Interviewer: The target is a sensor histidine kinase from Actinomycetes: MRIDLDESVTDGAKAPGATGRTAYRVVQEALTNARKHAPGQPVTITVHGAPGAGLTVEVTNPVPEGTRPRVPGGELGLIGLQERAALVGGALTYGRHGQTHRVQARLPWPA

The starting nanobody, numbered sequentially like the target, is: EVQLVESGGGLVQAGGSLRLSCVASGISIRKIVVAWYRQPPGNERDWVATIIGGLSLYADSVKGRFTVSRDNAKNTLYLQMNSLEPEDTATYYCWDNTNRIWGQGTLVTVSS

Folding the sequences together gives this model.
């Protein structure tokens, strides 16, 4: 699995613990799903945010032609993380957009 | 062969500091999602810190005391641990979440 990282967060910025834990779990689950559903494809992880602006984490991977559509229930880990993101005041969305699968979390990062 | 090798553990007094290193070989550390975990004696491995691009993320228990960083030229992940407490006693592991590989661990003992 190859990862491309794209970020605009300064090195000294530290998100709140619950936001950080949730962001890391989103990345972990998105990588697990990419390995399962799009093996051998590159994964792009985008991280940006700042205190007062929030934290956005996005994980995308290509979905090759002929790949079977994701079925309901096949993404139970993401459903659980969607609930977890809501509990910390954020949101998580996921789905296929053309030939790309996207997982995006927007999480609070207070000033 | 991808390998992660931790070092820098040892015995330290409460209030002291240690810097852990995790040297990767067989893969570039900038191309993987890496994290620090720790396993206190008789307990499960707990997430400590991770770095994703330029973002440093911490468990609440270590925030403000520990700093994770990366030196891409040395292919090394670091964990600077300050204001150590006896509760920080654990074996510390480097985890490559991308390839699902653990290092061998390095023991940190914090005495009161």
């Amino acid at each position: 699995m190859r990862i491309d990282l794209d970020e605009s967060v300064t090195d000294g910025a530290k998100a709140p613990g619950a936001t950080g834990r949730t962001a890391y779990r989103v990345v972990q689950e998105a990588l697990t799903n990419a390995r399962k559903h799009a093996p051998g494809q590159p994964v792009t992880i985008t991280v940006h945010g700042a205190p007062g602006a929030g934290l956005t984490v996005e994980v995308t991977n290509p979905v090759p032609e002929g790949t079977r559509p994701r079925v309901p229930g096949g993404e139970l880990g993401l459903i659980g993380l969607q609930e977890r993101a809501a509990l910390v005041g954020g949101a998580l969305t996921y789905g296929r957009h053309g030939q790309t699968h996207r997982v995006q979390a927007r999480l609070p990062w207070p000033a | 062969e991808v390998q992660l090798v931790e070092s820098g553990g040892g015995l330290v007094q409460a209030g002291g500091s240690l810097r852990l290193s995790c040297v990767a070989s067989g893969i570039s550390i900038r191309k993987i999602v890496v994290a620090w975990y720790r396993q206190p004696p008789g307990n499960e491995r707990d997430w400590v810190a991770t770095i994703i691009g330029g973002l440093s993320l911490y468990a609440d228990s270590v925030k403000g005391r520990f700093t994770v960083s990366r030196d891409n030229a040395k292919n090394t992940l670091y964990l600077q641990m300050n204001s150590l407490e006896p509760e920080d006693t654990a074996t510390y592991y480097c985890w490559d979440n991308t390839n699902r590989i653990w290092g061998q661990g390095t023991l940190v003992t914090v005495s009161s």

Designer: Every structure and effect here is a computed prediction, unconfirmed by experiment.

Interviewer: What happens with G54V in CDR2 and N97F in CDR3?

Designer: The candidate ranks far worse. Originally, G54 skims the target around E7 and V9, and N97 hydrogen-bonds to the target's Q28. With both replacements there is no reliable binding pose. Added bulk might interfere, but neither can be singled out.

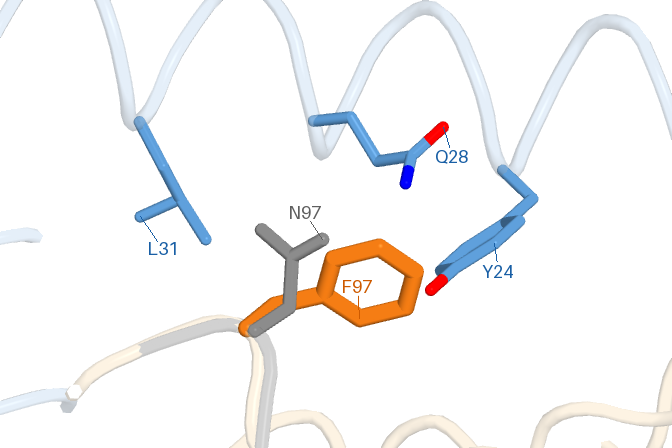
N97F on the earlier pose near Y24, Q28 and L31, with the old side chain gray, the new one orange and target residues blue. These views use one predicted model apiece and draw its polar contacts as dashes; the discussion ignores those that don't recur across predictions.

Interviewer: And N97A on its own?

Designer: It is predicted to be neutral. Alanine gives up the hydrogen bond and only grazes the target's Y24, Q28 and L31, so that bond appears dispensable. The starting design remains the current lead.

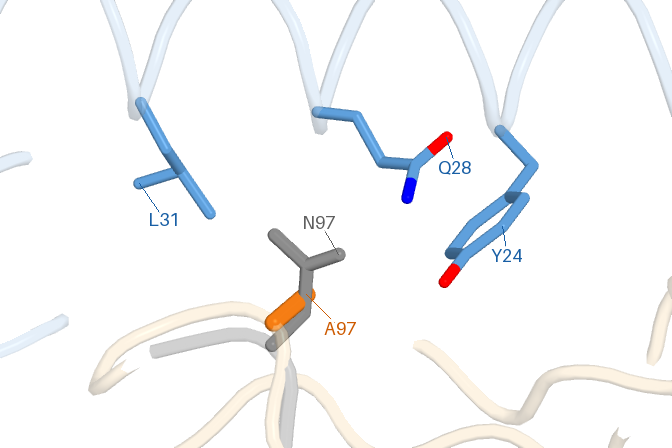
N97A beside target Y24, Q28 and L31.

Interviewer: What about Y58I in CDR2?

Designer: The ranking hardly moves. Tyrosine rests against the target's K14, while isoleucine just brushes G17. The ring seems to contribute little.

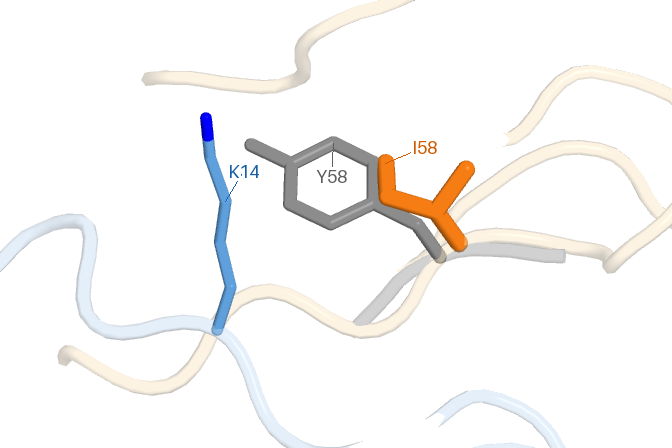
Y58I with target K14.

Interviewer: How does L55D, also in CDR2, fare?

Designer: It is expected to reduce affinity. The binder's leucine nestles against the target's hydrophobic V9, V47, L55 and W109. With aspartate the nanobody docks differently, and D55 lies against R2 and I3, hydrogen-bonding to the backbone of I3 and D4. The original patch is probably too greasy for a charge.

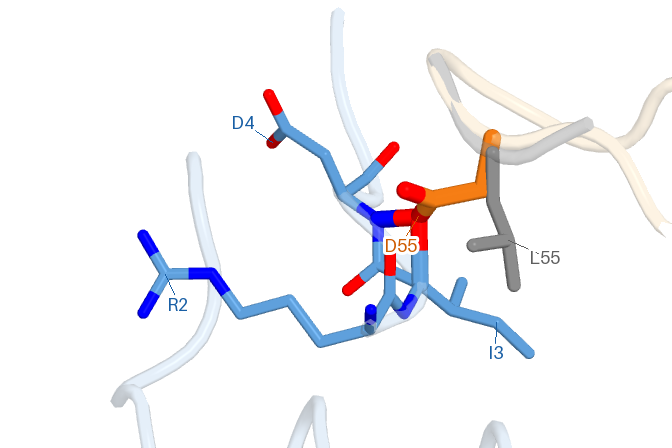
L55D near target R2, I3 and D4, with the old binder laid onto the new pose.

Interviewer: Suppose CDR2 takes I52E and Y58G together.

Designer: That is a large predicted loss. I52 normally meets the target's V27 and V47, and Y58 meets K14, but this candidate finds no dependable pose. Burying glutamate among valines is a plausible cause, though glycine may also loosen the loop.

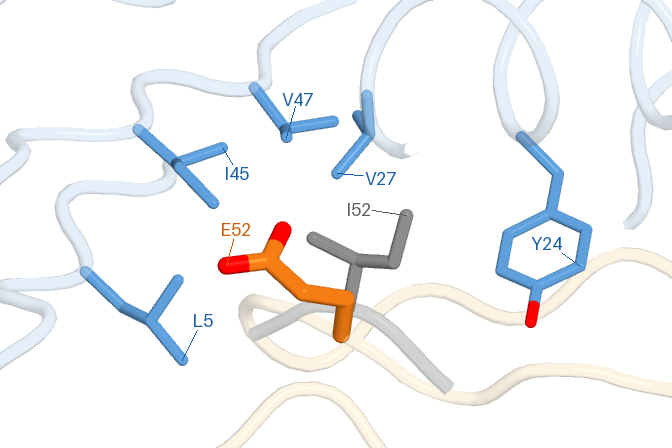
I52E on the earlier pose, among target L5, Y24, V27, I45 and V47.

Interviewer: What does L55P do?

Designer: It is predicted to be strongly deleterious. No convincing complex forms to replace leucine's fit against the target's hydrophobic patch. Proline is nonpolar, but it reaches less far and restricts the backbone, and either could matter.

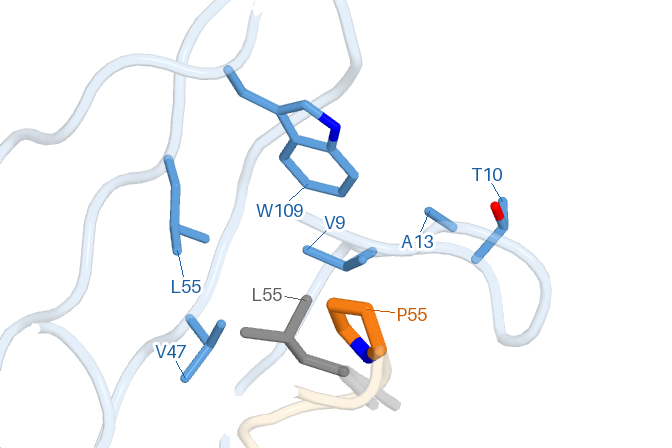
L55P on the earlier pose, near target V9, V47, L55 and W109.

Interviewer: How about G53S with L57Y, both in CDR2?

Designer: The pair ranks far lower. G53 starts at the fringe of the target's L5 and E7, and L57 lies against helical G20 and Y24. Afterwards the binder's placement is uncertain. Both side chains grow, so crowding is possible at either site.

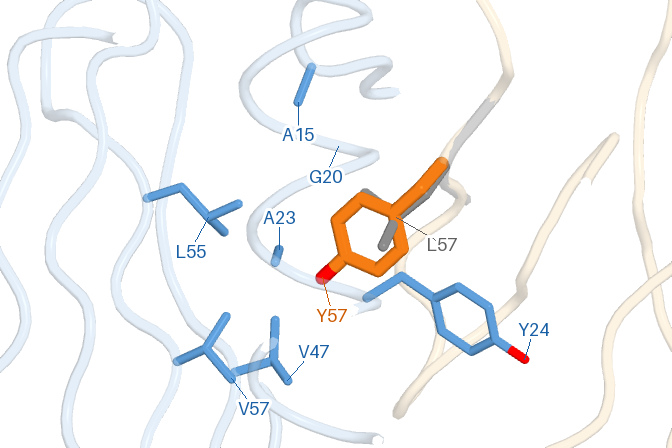
L57Y on the earlier pose, near target G20, A23 and Y24.

Interviewer: And T50N in that loop?

Designer: It ranks worse. Both threonine and asparagine sit against the target's Y24, and the binder's S56 even gains contact with G12. The contacts don't explain the drop, although threonine's methyl group may suit the ring better than an amide does.

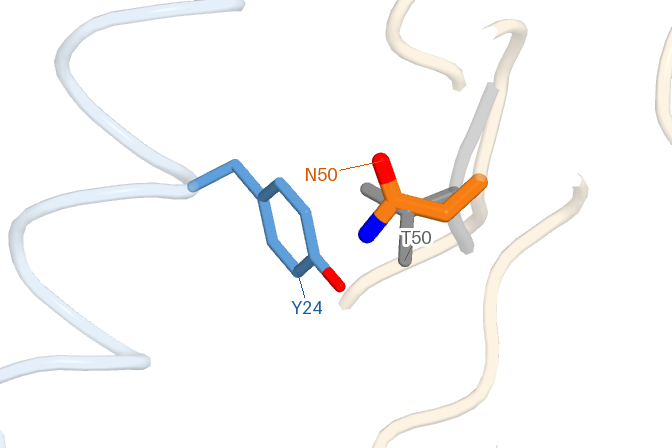
T50N beside target Y24.

Interviewer: What comes of S56R with L57H in CDR2?

Designer: They are predicted to be deleterious. S56 has little contact, whereas R56 meets the target's A13 and bonds backbone to backbone with G12. H57 trades leucine's Y24 contact for G17 and R21, hydrogen-bonding to R21's backbone. The binder's K31 also pairs with target D4. However, V33 loses target L31, L55 loses V47 and N97 loses its Q28 bond. The new polar contacts may not repay the lost hydrophobic packing.

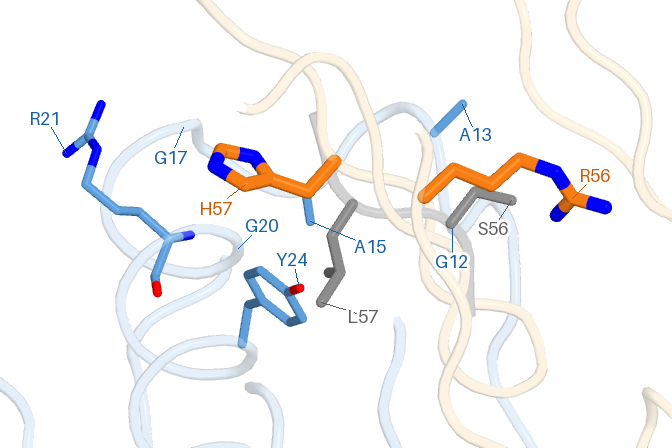
S56R and L57H near target G12, A13, G17, G20 and R21.

Interviewer: What if L57Q accompanies N97L?

Designer: That candidate ranks lower. Q57 keeps the target's G20 but lets go of Y24, while L97 swaps the hydrogen bond for packing along Y24, V27, Q28 and L31. The binder's V33 shifts from V27 and L31 to Y24, its L55 loses V47, and its K63 approaches the similarly charged R21. Disturbed hydrophobic packing may again be the cost.

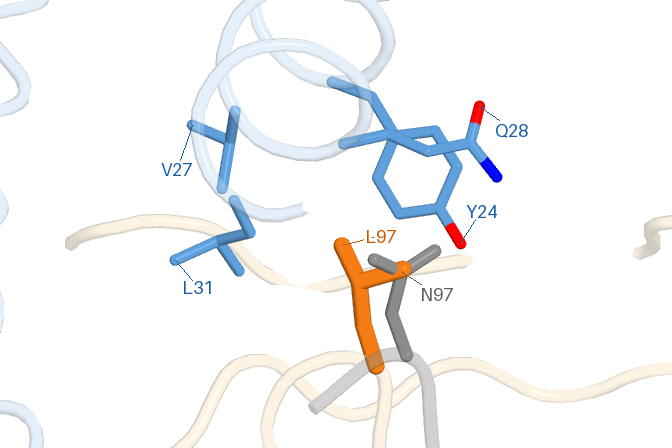
N97L against target Y24, V27, Q28 and L31.

Interviewer: How do V33N in CDR1 and G53L in CDR2 perform?

Designer: The predicted loss is large, and the pose changes. N33 abandons valine's partners, target V27 and L31, to touch L5 and hydrogen-bond to E7. L53 reaches V9, V47 and L55, which glycine did not, and its backbone bonds to E7. Leucine may be competing with the binder's own L55 for that patch, but the two effects cannot be separated.

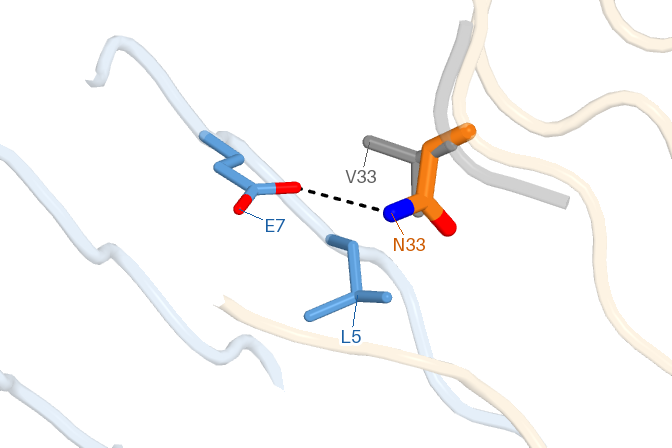
V33N near target L5 and E7, with the old binder laid onto the new pose.

Interviewer: What about K31Q in CDR1?

Designer: It is expected to enhance affinity, and this candidate becomes the current lead. Lysine only brushes the target's I3. Glutamine settles against R2 and forms a backbone-to-backbone hydrogen bond with I3. Removing a positive charge near arginine probably allows the closer approach. In CDR3, N97 gains a hydrogen bond to target Y24, and N99 gains one to M1's backbone.

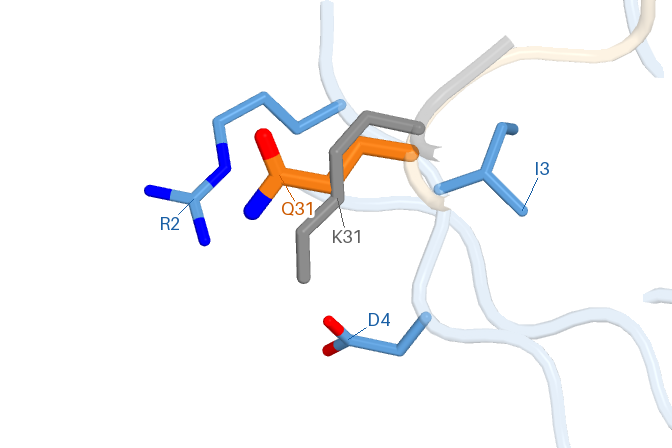
K31Q beside target R2, I3 and D4.

Interviewer: On that design, what do N97T and R100E do in CDR3?

Designer: Together they rank higher and join the current lead. R100 lies against the target's R35, like charge against like, whereas E100 makes a salt bridge there. T97 keeps asparagine's hydrogen bonds to Y24 and R35, the latter through its backbone, but packs against Q28 instead of bonding to it. In the framework, Y37 loses its Q28 bond and D60 gains one to G17's backbone. Charge reversal is the likeliest explanation, though it is not isolated.

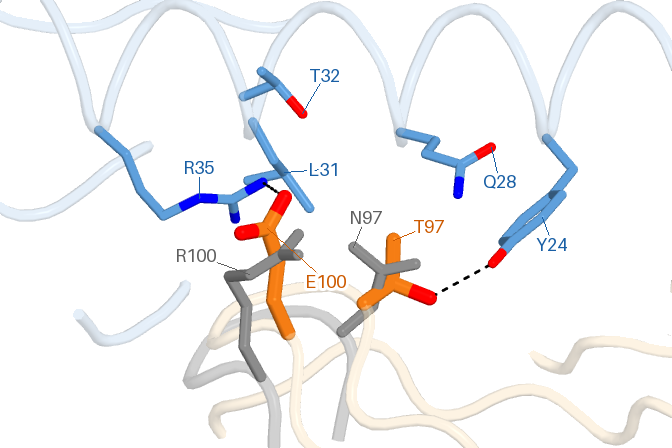
N97T and R100E with target Y24, Q28, L31, T32 and R35.

Interviewer: And adding I52M with G54K in CDR2?

Designer: That is predicted to be beneficial, so both enter the current lead. By now I52 only skirts the target's hydrophobic residues, and flexible methionine reaches L5 and V27. K54 retains glycine's backbone hydrogen bond to the target's E7 and adds packing against it, so position 54 can accommodate a side chain. The binder's I27 also meets R2, and Y37 regains its Q28 bond. Either replacement could drive the gain.

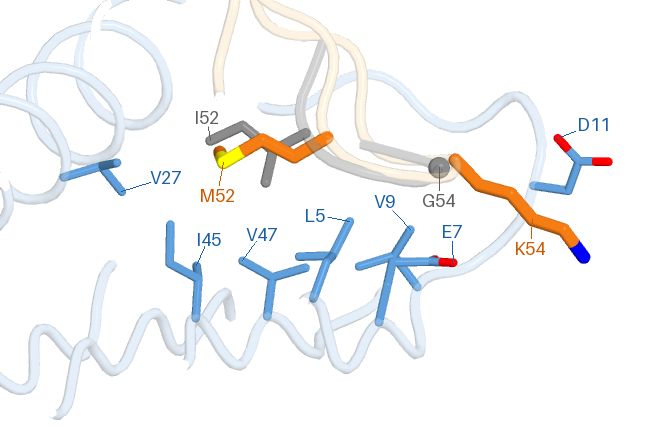
I52M and G54K near target L5, E7, V9 and V27.

Interviewer: What is the effect of S56L?

Designer: The prediction is neutral, so serine stays. It has no lasting target contact, while leucine touches A13 and bonds through its backbone to G12. R56 made those contacts too, and this target loop seems to offer little reward for them.

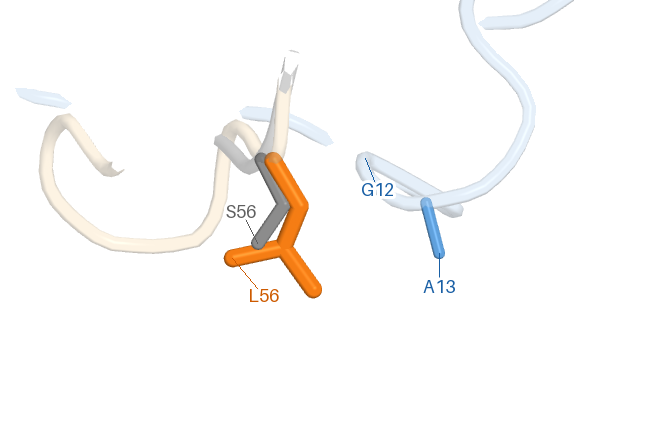
S56L beside target G12 and A13.

Interviewer: How does A35Y in CDR1 fare with M52V?

Designer: The combination ranks far worse. A35 sits against the target's Y24, and the much larger tyrosine contacts Y24 and Q28, hydrogen-bonding to their backbones. The binder's Y37 loses its hold on Y24, perhaps crowded out, and Q31 loses packing against R2. Meanwhile, the shorter V52 gives up methionine's fit against L5 and V27. New contacts from L57 to the helix and D60 to R21 evidently don't compensate.

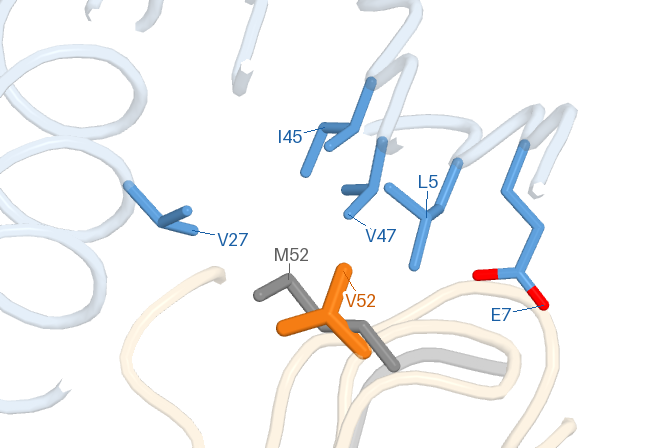
M52V near target L5, E7, V27, I45 and V47.

Interviewer: What about L57M with Y58D?

Designer: They rank level with the current lead, which stays unchanged. Leucine here touches the target's G20, and methionine adds Y24. Tyrosine only grazes G17, whereas aspartate forms a salt bridge with K14. The binder's K54 and L55 gain contacts around A13, but L55 leaves V9, Y37 loses packing on Y24, and K63 loses its bond to A15. These changes may cancel out.

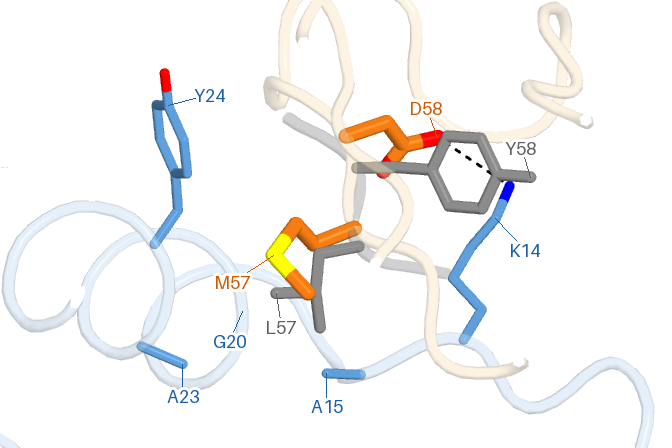
L57M and Y58D near target K14, G20 and Y24.

Interviewer: And T98G in CDR3?

Designer: It is a predicted loss. Glycine preserves the backbone hydrogen bond to the target's R35 but loses threonine's packing against M1. The binder's I27 and Q31 also release R2, suggesting that threonine helps hold the target's N-terminal end in place.

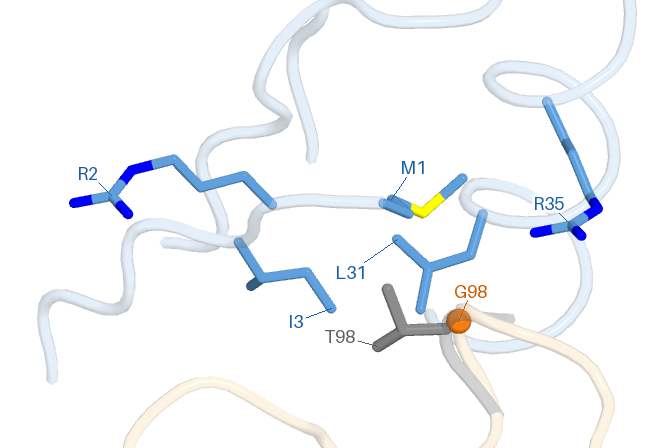
T98G with target M1, R2, I3, L31 and R35.

Interviewer: Which design comes out best overall?

Designer: The one carrying K31Q, I52M, G54K, N97T and R100E. It ranks far better than the start, with a confidently predicted interface. Its sequence is: EVQLVESGGGLVQAGGSLRLSCVASGISIRQIVVAWYRQPPGNERDWVATIMGKLSLYADSVKGRFTVSRDNAKNTLYLQMNSLEPEDTATYYCWDTTNEIWGQGTLVTVSS

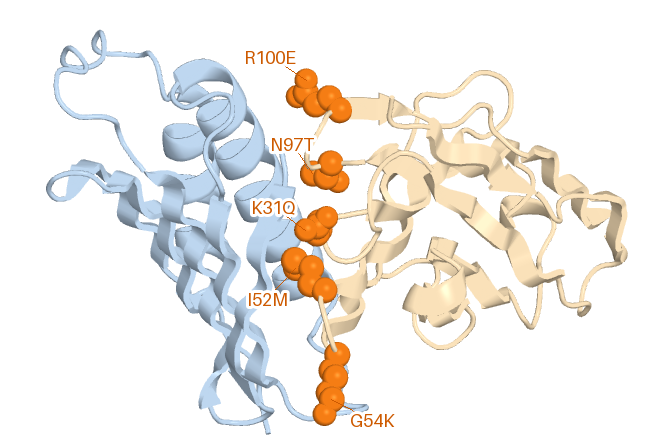
The whole final complex, with the target pale blue, the binder pale orange and side chains that differ from the start as orange spheres.

Interviewer: What does this target want from a binder?

Designer: The predictions favor a hydrophobic center: leucine at binder position 55 against target V9, V47 and L55, methionine at 52 against L5 and V27, and valine at 33 against V27 and L31. Around the target's Y24, they favor keeping compact A35 and T50 alongside the aromatic framework residues Y37 and W47.

At the edges, they favor neutral glutamine at 31 beside target R2, threonine at 98 against M1, and glutamate at 100 facing R35. Threonine at 97 and lysine at 54 fit too, though they, like M52 and E100, improve the ranking only as members of pairs. Positions 56 and 58 look tolerant, and 57 seems to suit leucine or methionine.

The predictions argue against aspartate or proline at 55, asparagine at 50 and glycine at 98. Less certainly, they discourage polar side chains at 33 and 52, extra bulk at 35 and 53, and positive charges facing the target's R2 or R35. New peripheral contacts tend not to pay when central packing is lost.